# Side-chain changes in a minibinder against a TonB C-terminal domain-containing protein

The target was a TonB C-terminal domain-containing protein from Candidatus Rokubacteria bacterium.

Target sequence: MLSAVALAVLGLIDSATAQALHTQVANSLRVEWQRTTSLGGRPAIEGYVYNDSQFRIGGVRLRVEILDGSNQVVGETFGWVYGNIASRGRWPFSMPPPPADKSFRVAVESFHLVAREALGESP

Starting binder sequence: SLFEIVKKELEEILFNADNPEIAKIKQEIYDDGFDIEKIKDLSDKELKEEVKKALKIAKKALKENKDSDDEQLKFLIQEMIDFFEEVLKQ

All structures and binding outcomes described here came from computational prediction, and none was measured.

## 1. N16V, D18Y and D70F

Together, N16V, D18Y and D70F weakened predicted binding. Binder N16, in helix 1, had hydrogen-bonded to the backbone of target Y82, which a valine side chain cannot do. Binder loop residues D18 and D70 had only grazed the target. The variant could not be placed reliably, leaving the cause uncertain, and the starting design remained the incumbent.

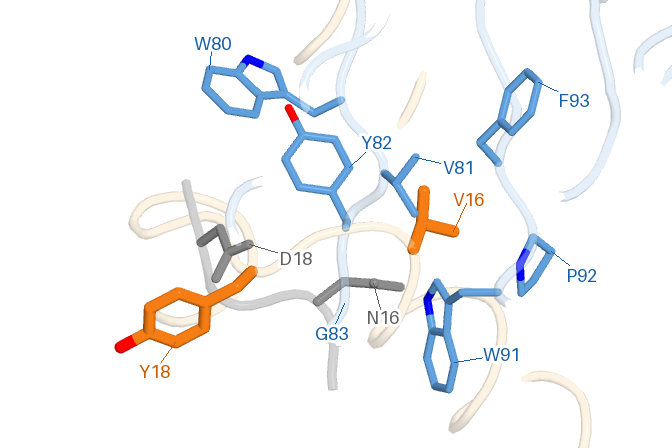
D18Y and N16V overlaid on the earlier pose near target Y82 and G83, with old side chains gray, new ones orange and target residues blue. Here and below, any dashes link polar atoms that lie close in one sampled model; the discussion ignores those that don't recur across predictions.

## 2. F75I

F75I was evaluated, and the predicted verdict was a loss. Binder F75, in helix 5, had rested on a nonpolar patch formed by target A44, M95 and P96. No dependable pose emerged with isoleucine, suggesting that a shorter, branched side chain could not replace the broad ring.

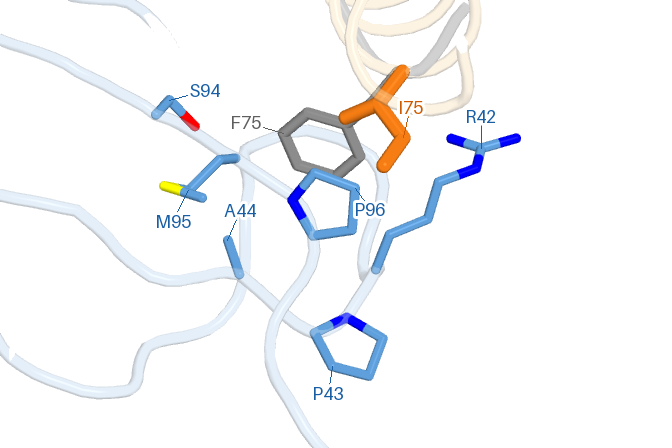
F75I overlaid on the earlier pose beside target A44, M95 and P96.

## 3. F15I, D70E, F75A and Q78Y

With F15I, D70E, F75A and Q78Y on the binder, predicted affinity decreased relative to the incumbent. The variant removed two rings, F15 from target W91 and F75 from the nonpolar patch, and replaced the glutamine lying against target R42. Lost aromatic packing was a plausible cause, although the binding arrangement was unresolved.

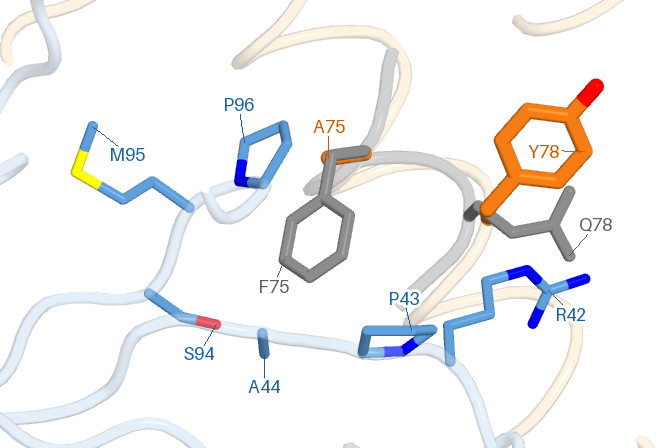
F75A and Q78Y overlaid on the earlier pose near target R42, A44, M95 and P96.

## 4. E12K

As a result of E12K, predicted affinity increased greatly. The glutamate in binder helix 1 had made no stable contact, whereas lysine formed a salt bridge with target E46 and a hydrogen bond to target S94. Reversing the charge apparently gave an acidic part of the target a complementary partner. Binder D18 also gained a backbone-to-backbone hydrogen bond with target Y82. This variant became the incumbent.

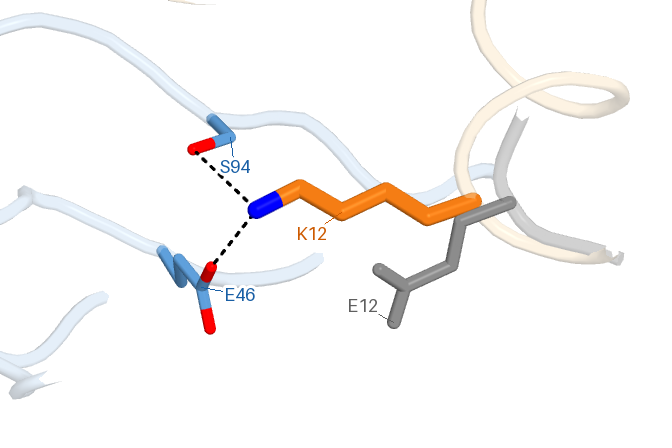
E12K with target E46 and S94, the old binder overlaid on the new pose.

## 5. F15Y, D70N and D82S

In predicted binding, the F15Y, D70N and D82S variant fell far below the incumbent. Binder Y15 still lay against target W91 but lost the backbone hydrogen bond to it and the packing on target P92. Binder S82 offered target R42 a hydrogen bond in place of a salt bridge, while N70 stayed peripheral. Either loss may have outweighed the new bonds from binder E79 to target S38 and G40.

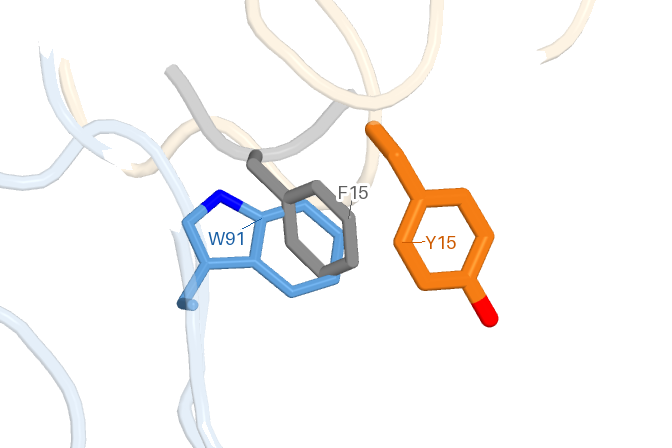
F15Y beside target W91, the old binder overlaid on the new pose.

## 6. D18Y, N19W and E71W

When D18Y, N19W and E71W were introduced, the prediction was severe impairment. Binder loop residues D18 and N19 had both hydrogen-bonded to target Y82, while binder E71 had merely brushed target P96. Bulky rings may have crowded the loop's close approach, but no trustworthy pose was available to show this.

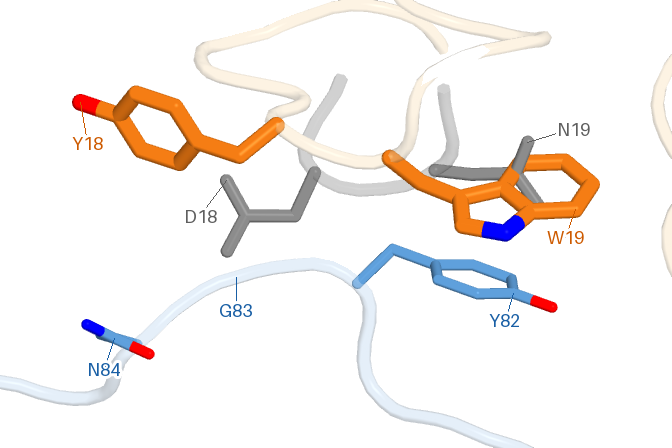
D18Y and N19W overlaid on the earlier pose near target Y82, G83 and N84.

## 7. K12L, E79D and E86L

K12L, E79D and E86L had essentially no net effect on predicted binding and were not retained. Binder L12 gave up the salt bridge to target E46 and packed against target L39, while binder L86 touched target G40. In helix 5, the shorter D79 avoided the like charge of target E46 and hydrogen-bonded to target S38 and the G40 backbone. These gains may have offset the loss of the lysine.

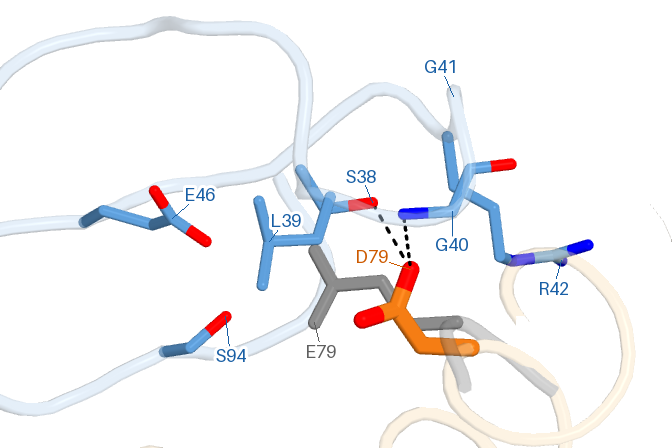
E79D with target S38, G40 and E46.

## 8. F15K, D18K, E79D and M80V

The combination of F15K, D18K, E79D and M80V returned a large predicted loss. Binder F15 had covered target W91 and P92, and binder D18 had lain against target Y82 and G83. Binder M80 had no persistent target contact, so any effect there was probably indirect. Without a credible pose, the contacts could not identify the cause.

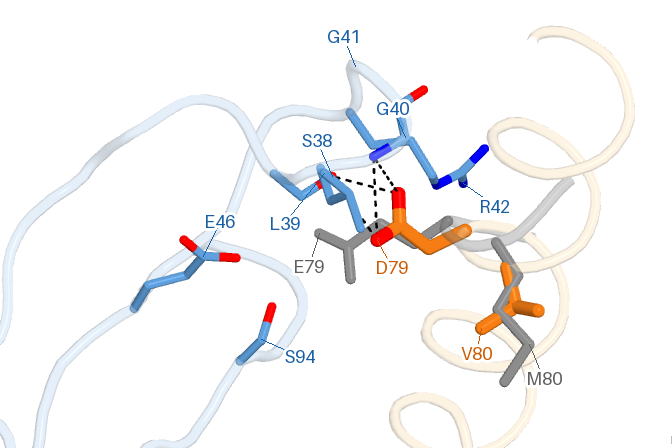
E79D and M80V near target S38, G40 and E46.

## 9. D18E, Q78Y and E79R

With D18E, Q78Y and E79R, modelled affinity dropped far below that of the incumbent. Binder E18 lost the backbone bond to target Y82, while binder Y78 kept contact with target R42. Binder R79 gained a salt bridge to target E46 and a hydrogen bond to target S94. Binder K12 already engaged both, so a second positive residue may have added little.

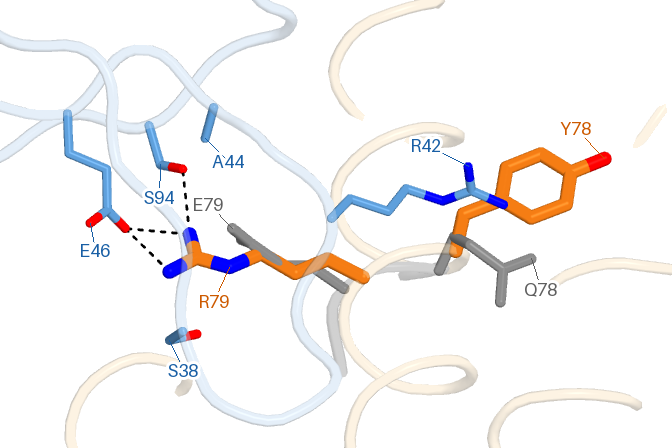
E79R and Q78Y with target R42, E46 and S94.

## 10. Q72L

As a result of Q72L, predicted affinity decreased sharply. Binder Q72, in helix 5, had fitted among target G79, Y82, M95 and P96 and hydrogen-bonded to the target backbone at W80 and S94. Leucine is similar in size but has no side-chain amide, and the variant found no convincing pose. This single change suggested that those bonds anchored the helix.

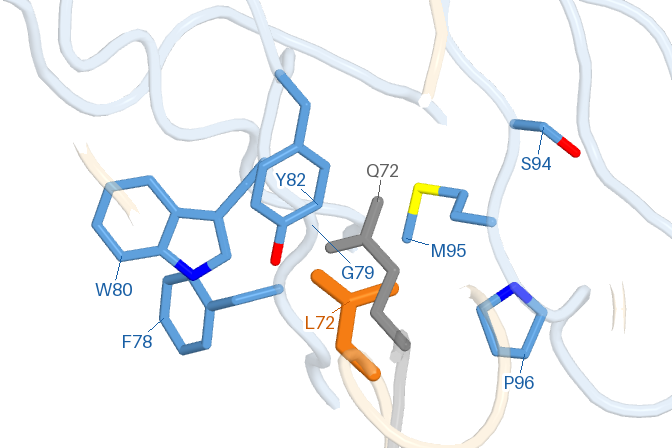
Q72L among target W80, Y82, S94, M95 and P96.

## 11. D18G, Q78G and E86K

The D18G, Q78G and E86K variant outperformed the incumbent in predicted binding and replaced it. Binder G18 kept the backbone bond to target Y82, which evidently needed no side chain. Binder G78 and K86 only skimmed target R42 and L39. Meanwhile, binder E79 no longer sat near the like charge of target E46 and bonded to the target G40 backbone, and binder D82 also met G40. Helix 5 may have settled more favorably, although no change was isolated.

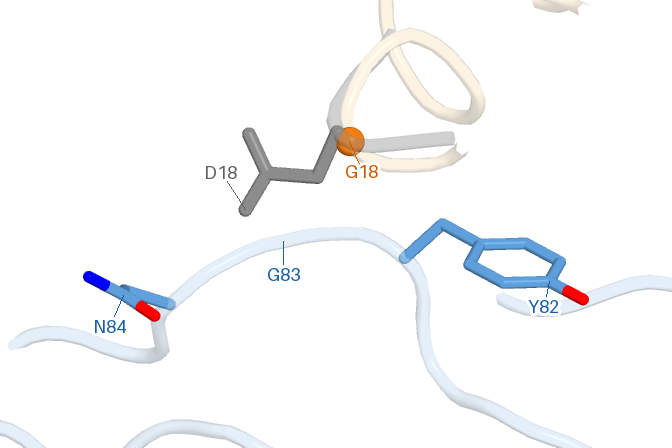
D18G beside target Y82, G83 and N84.

## 12. K8A, E9M, D70S and E79D

When K8A, E9M, D70S and E79D were introduced, predicted binding improved. In binder helix 1, two charged residues that had hardly reached target L39 became nonpolar ones that packed against it, a sensible match for leucine. Binder D79 kept the bond to the target G40 backbone and added one to target S38. Binder K86 gained a bond to the target L39 backbone, while S70 remained marginal. All four changes were carried forward.

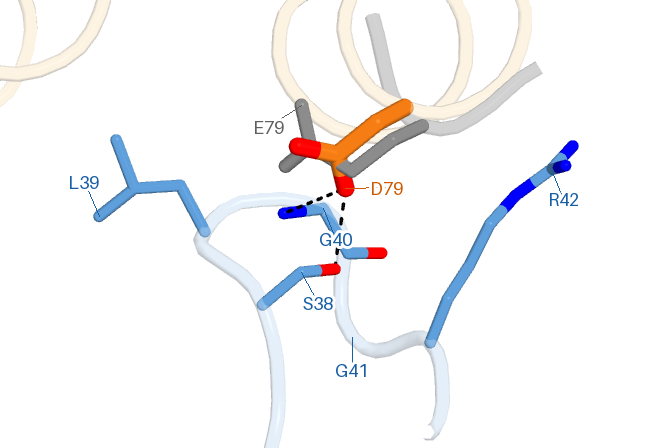
E79D beside target S38, L39 and G40.

## 13. K74Y

K74Y had no appreciable effect on predicted binding and was not kept. Both side chains at this helix 5 position scarcely reached target R42. New packing elsewhere, binder E71 on target P96 and binder F75 on target S94, brought no evident benefit.

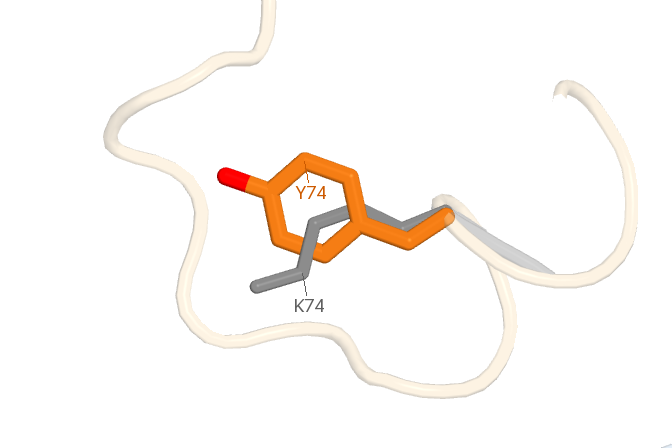
K74Y, with no target residue near enough to be drawn.

## 14. A8S

A8S was evaluated, and the predicted verdict was neutral. Serine lay against target L39 as alanine had, suggesting that this helix 1 position tolerated a small side chain of either polarity. The incumbent kept alanine.

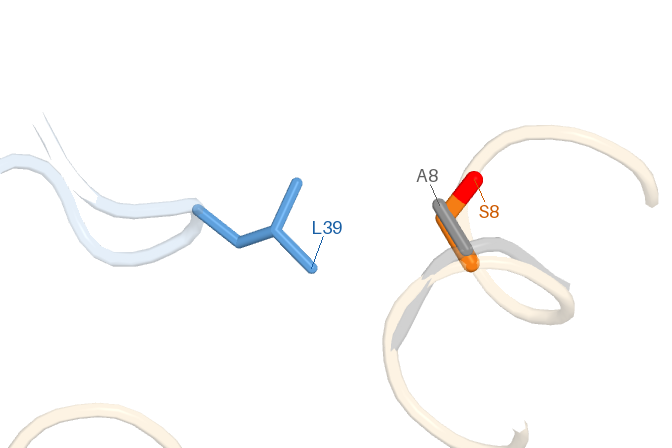
A8S beside target L39.

## 15. Q72N, G78Y, F83H and K86S

With Q72N, G78Y, F83H and K86S, computed affinity decreased relative to the incumbent. Binder N72 hydrogen-bonded to target Y82 but lost the bonds to the target W80 and S94 backbone, probably because asparagine is one carbon shorter. Binder Y78 met target R42, and binder H83 and S86 touched target L39, but binder A8, M9 and K12 all lost contact with that leucine. The penalty could have arisen in either helix.

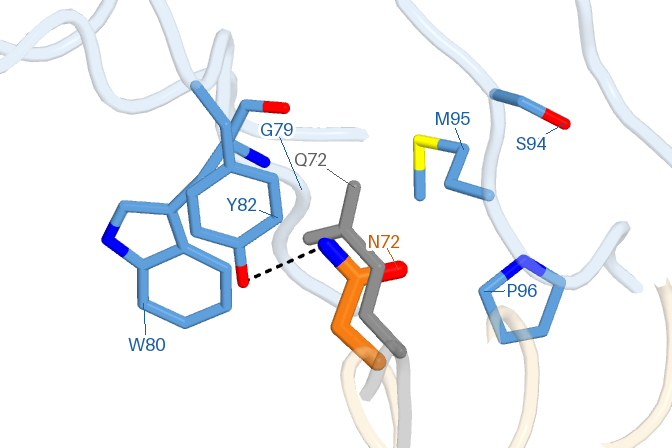
Q72N among target W80, Y82 and S94.

## 16. F15K, D35S and G78Q

After F15K, D35S and G78Q, predicted affinity held, and the incumbent stayed. Binder K15 preserved the backbone bond to target W91 and the packing on target W91 and P92, presumably through its long aliphatic stem. Binder Q78 leaned on target R42, and loop residue S35 made no lasting contact. A ring at position 15 therefore appeared dispensable in this background.

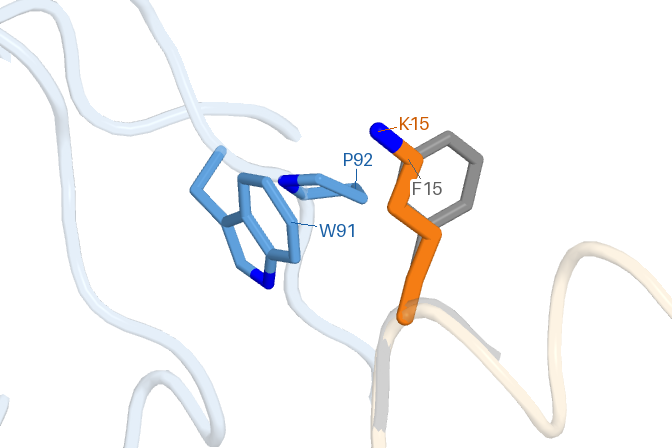
F15K against target W91 and P92.

## 17. A8Y, S70L, F75Y and K86T

The A8Y, S70L, F75Y and K86T variant was predicted to underperform the incumbent by a wide margin. Binder Y75 kept target R42, M95 and P96 but exchanged A44 for S94, perhaps because its hydroxyl suited the nonpolar patch poorly. Binder T86 lost the bond to the target L39 backbone, another possible cause. Binder Y8 still touched that leucine, and L70 did not engage the target.

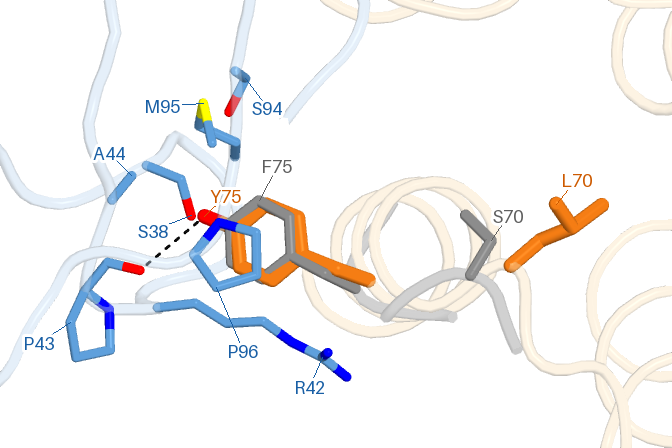
F75Y and S70L with target R42, A44, S94, M95 and P96.

## 18. M9A, F75Y and D79P

When M9A, F75Y and D79P were introduced, predicted binding was heavily impaired. The changes shortened a side chain resting on target L39, altered the ring on the nonpolar patch and removed the carboxylate bonded to target S38 and G40. Proline may also have distorted helix 5. The pose was too uncertain to separate these possibilities.

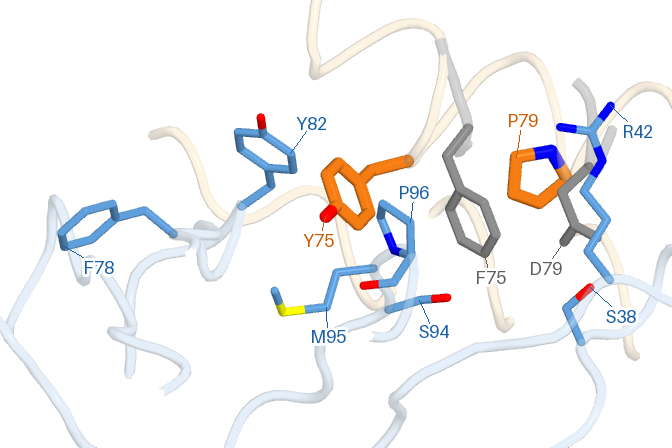
F75Y and D79P overlaid on the earlier pose near target S38, R42, M95 and P96.

## 19. Q72R, F75I, L76Y and D82I

Q72R, F75I, L76Y and D82I greatly weakened predicted binding. The binder lost the Q72 amide, the F75 ring and the D82 charge that paired with target R42. It also gained bulk where L76 had fitted against target Y82 and S94. No reliable complex was obtained, consistent with the earlier single changes at positions 72 and 75.

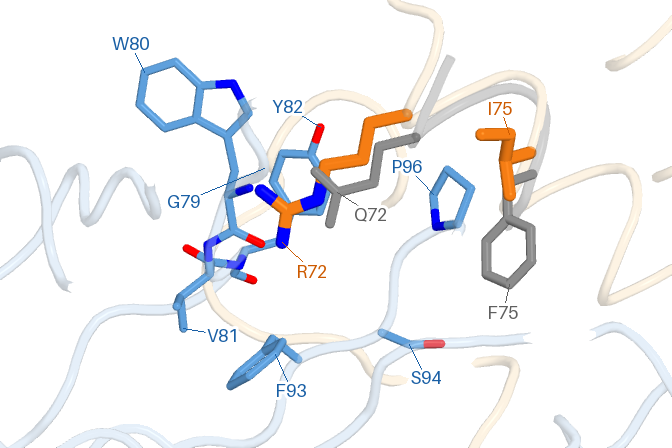
Q72R and F75I overlaid on the earlier pose near target W80, Y82, S94 and P96.

## Final design and target preferences

Variant 12 was the best design and was predicted to bind far better than the start, with a confidently modelled interface. It carried K8A, E9M, E12K, D18G, D70S, Q78G, E79D and E86K.

Final binder sequence: SLFEIVKAMLEKILFNAGNPEIAKIKQEIYDDGFDIEKIKDLSDKELKEEVKKALKIAKKALKENKDSDSEQLKFLIGDMIDFFEKVLKQ

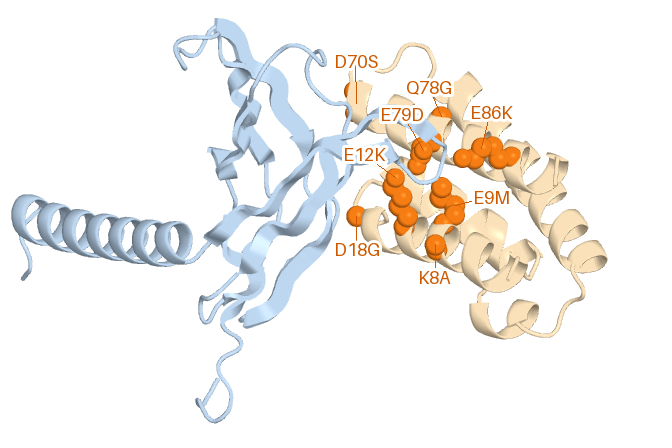
The final complex, with the target pale blue, the binder pale orange and side chains that differ from the start as orange spheres.

The predictions most clearly favored three binder residues, each tested by a single change: lysine at 12 to pair with target E46, glutamine at 72 to bond to the target backbone at W80 and S94, and phenylalanine at 75 to cover target A44, M95 and P96.

Evidence from combined changes was less direct. It favored aspartate at binder position 79 for target S38 and G40, aspartate at 82 for target R42, and a small residue at 8 with methionine at 9 around target L39. Glycine sufficed at 18 for the backbone bond to target Y82, while position 15 accepted phenylalanine or, in one background, lysine against target W91 and P92.

The predictions disfavored losing the amide at binder position 72 or the ring at 75. Variants with tyrosine at 75, arginine or proline at 79, or bulky aromatics at 18 and 19 also fared worse, although always alongside other changes.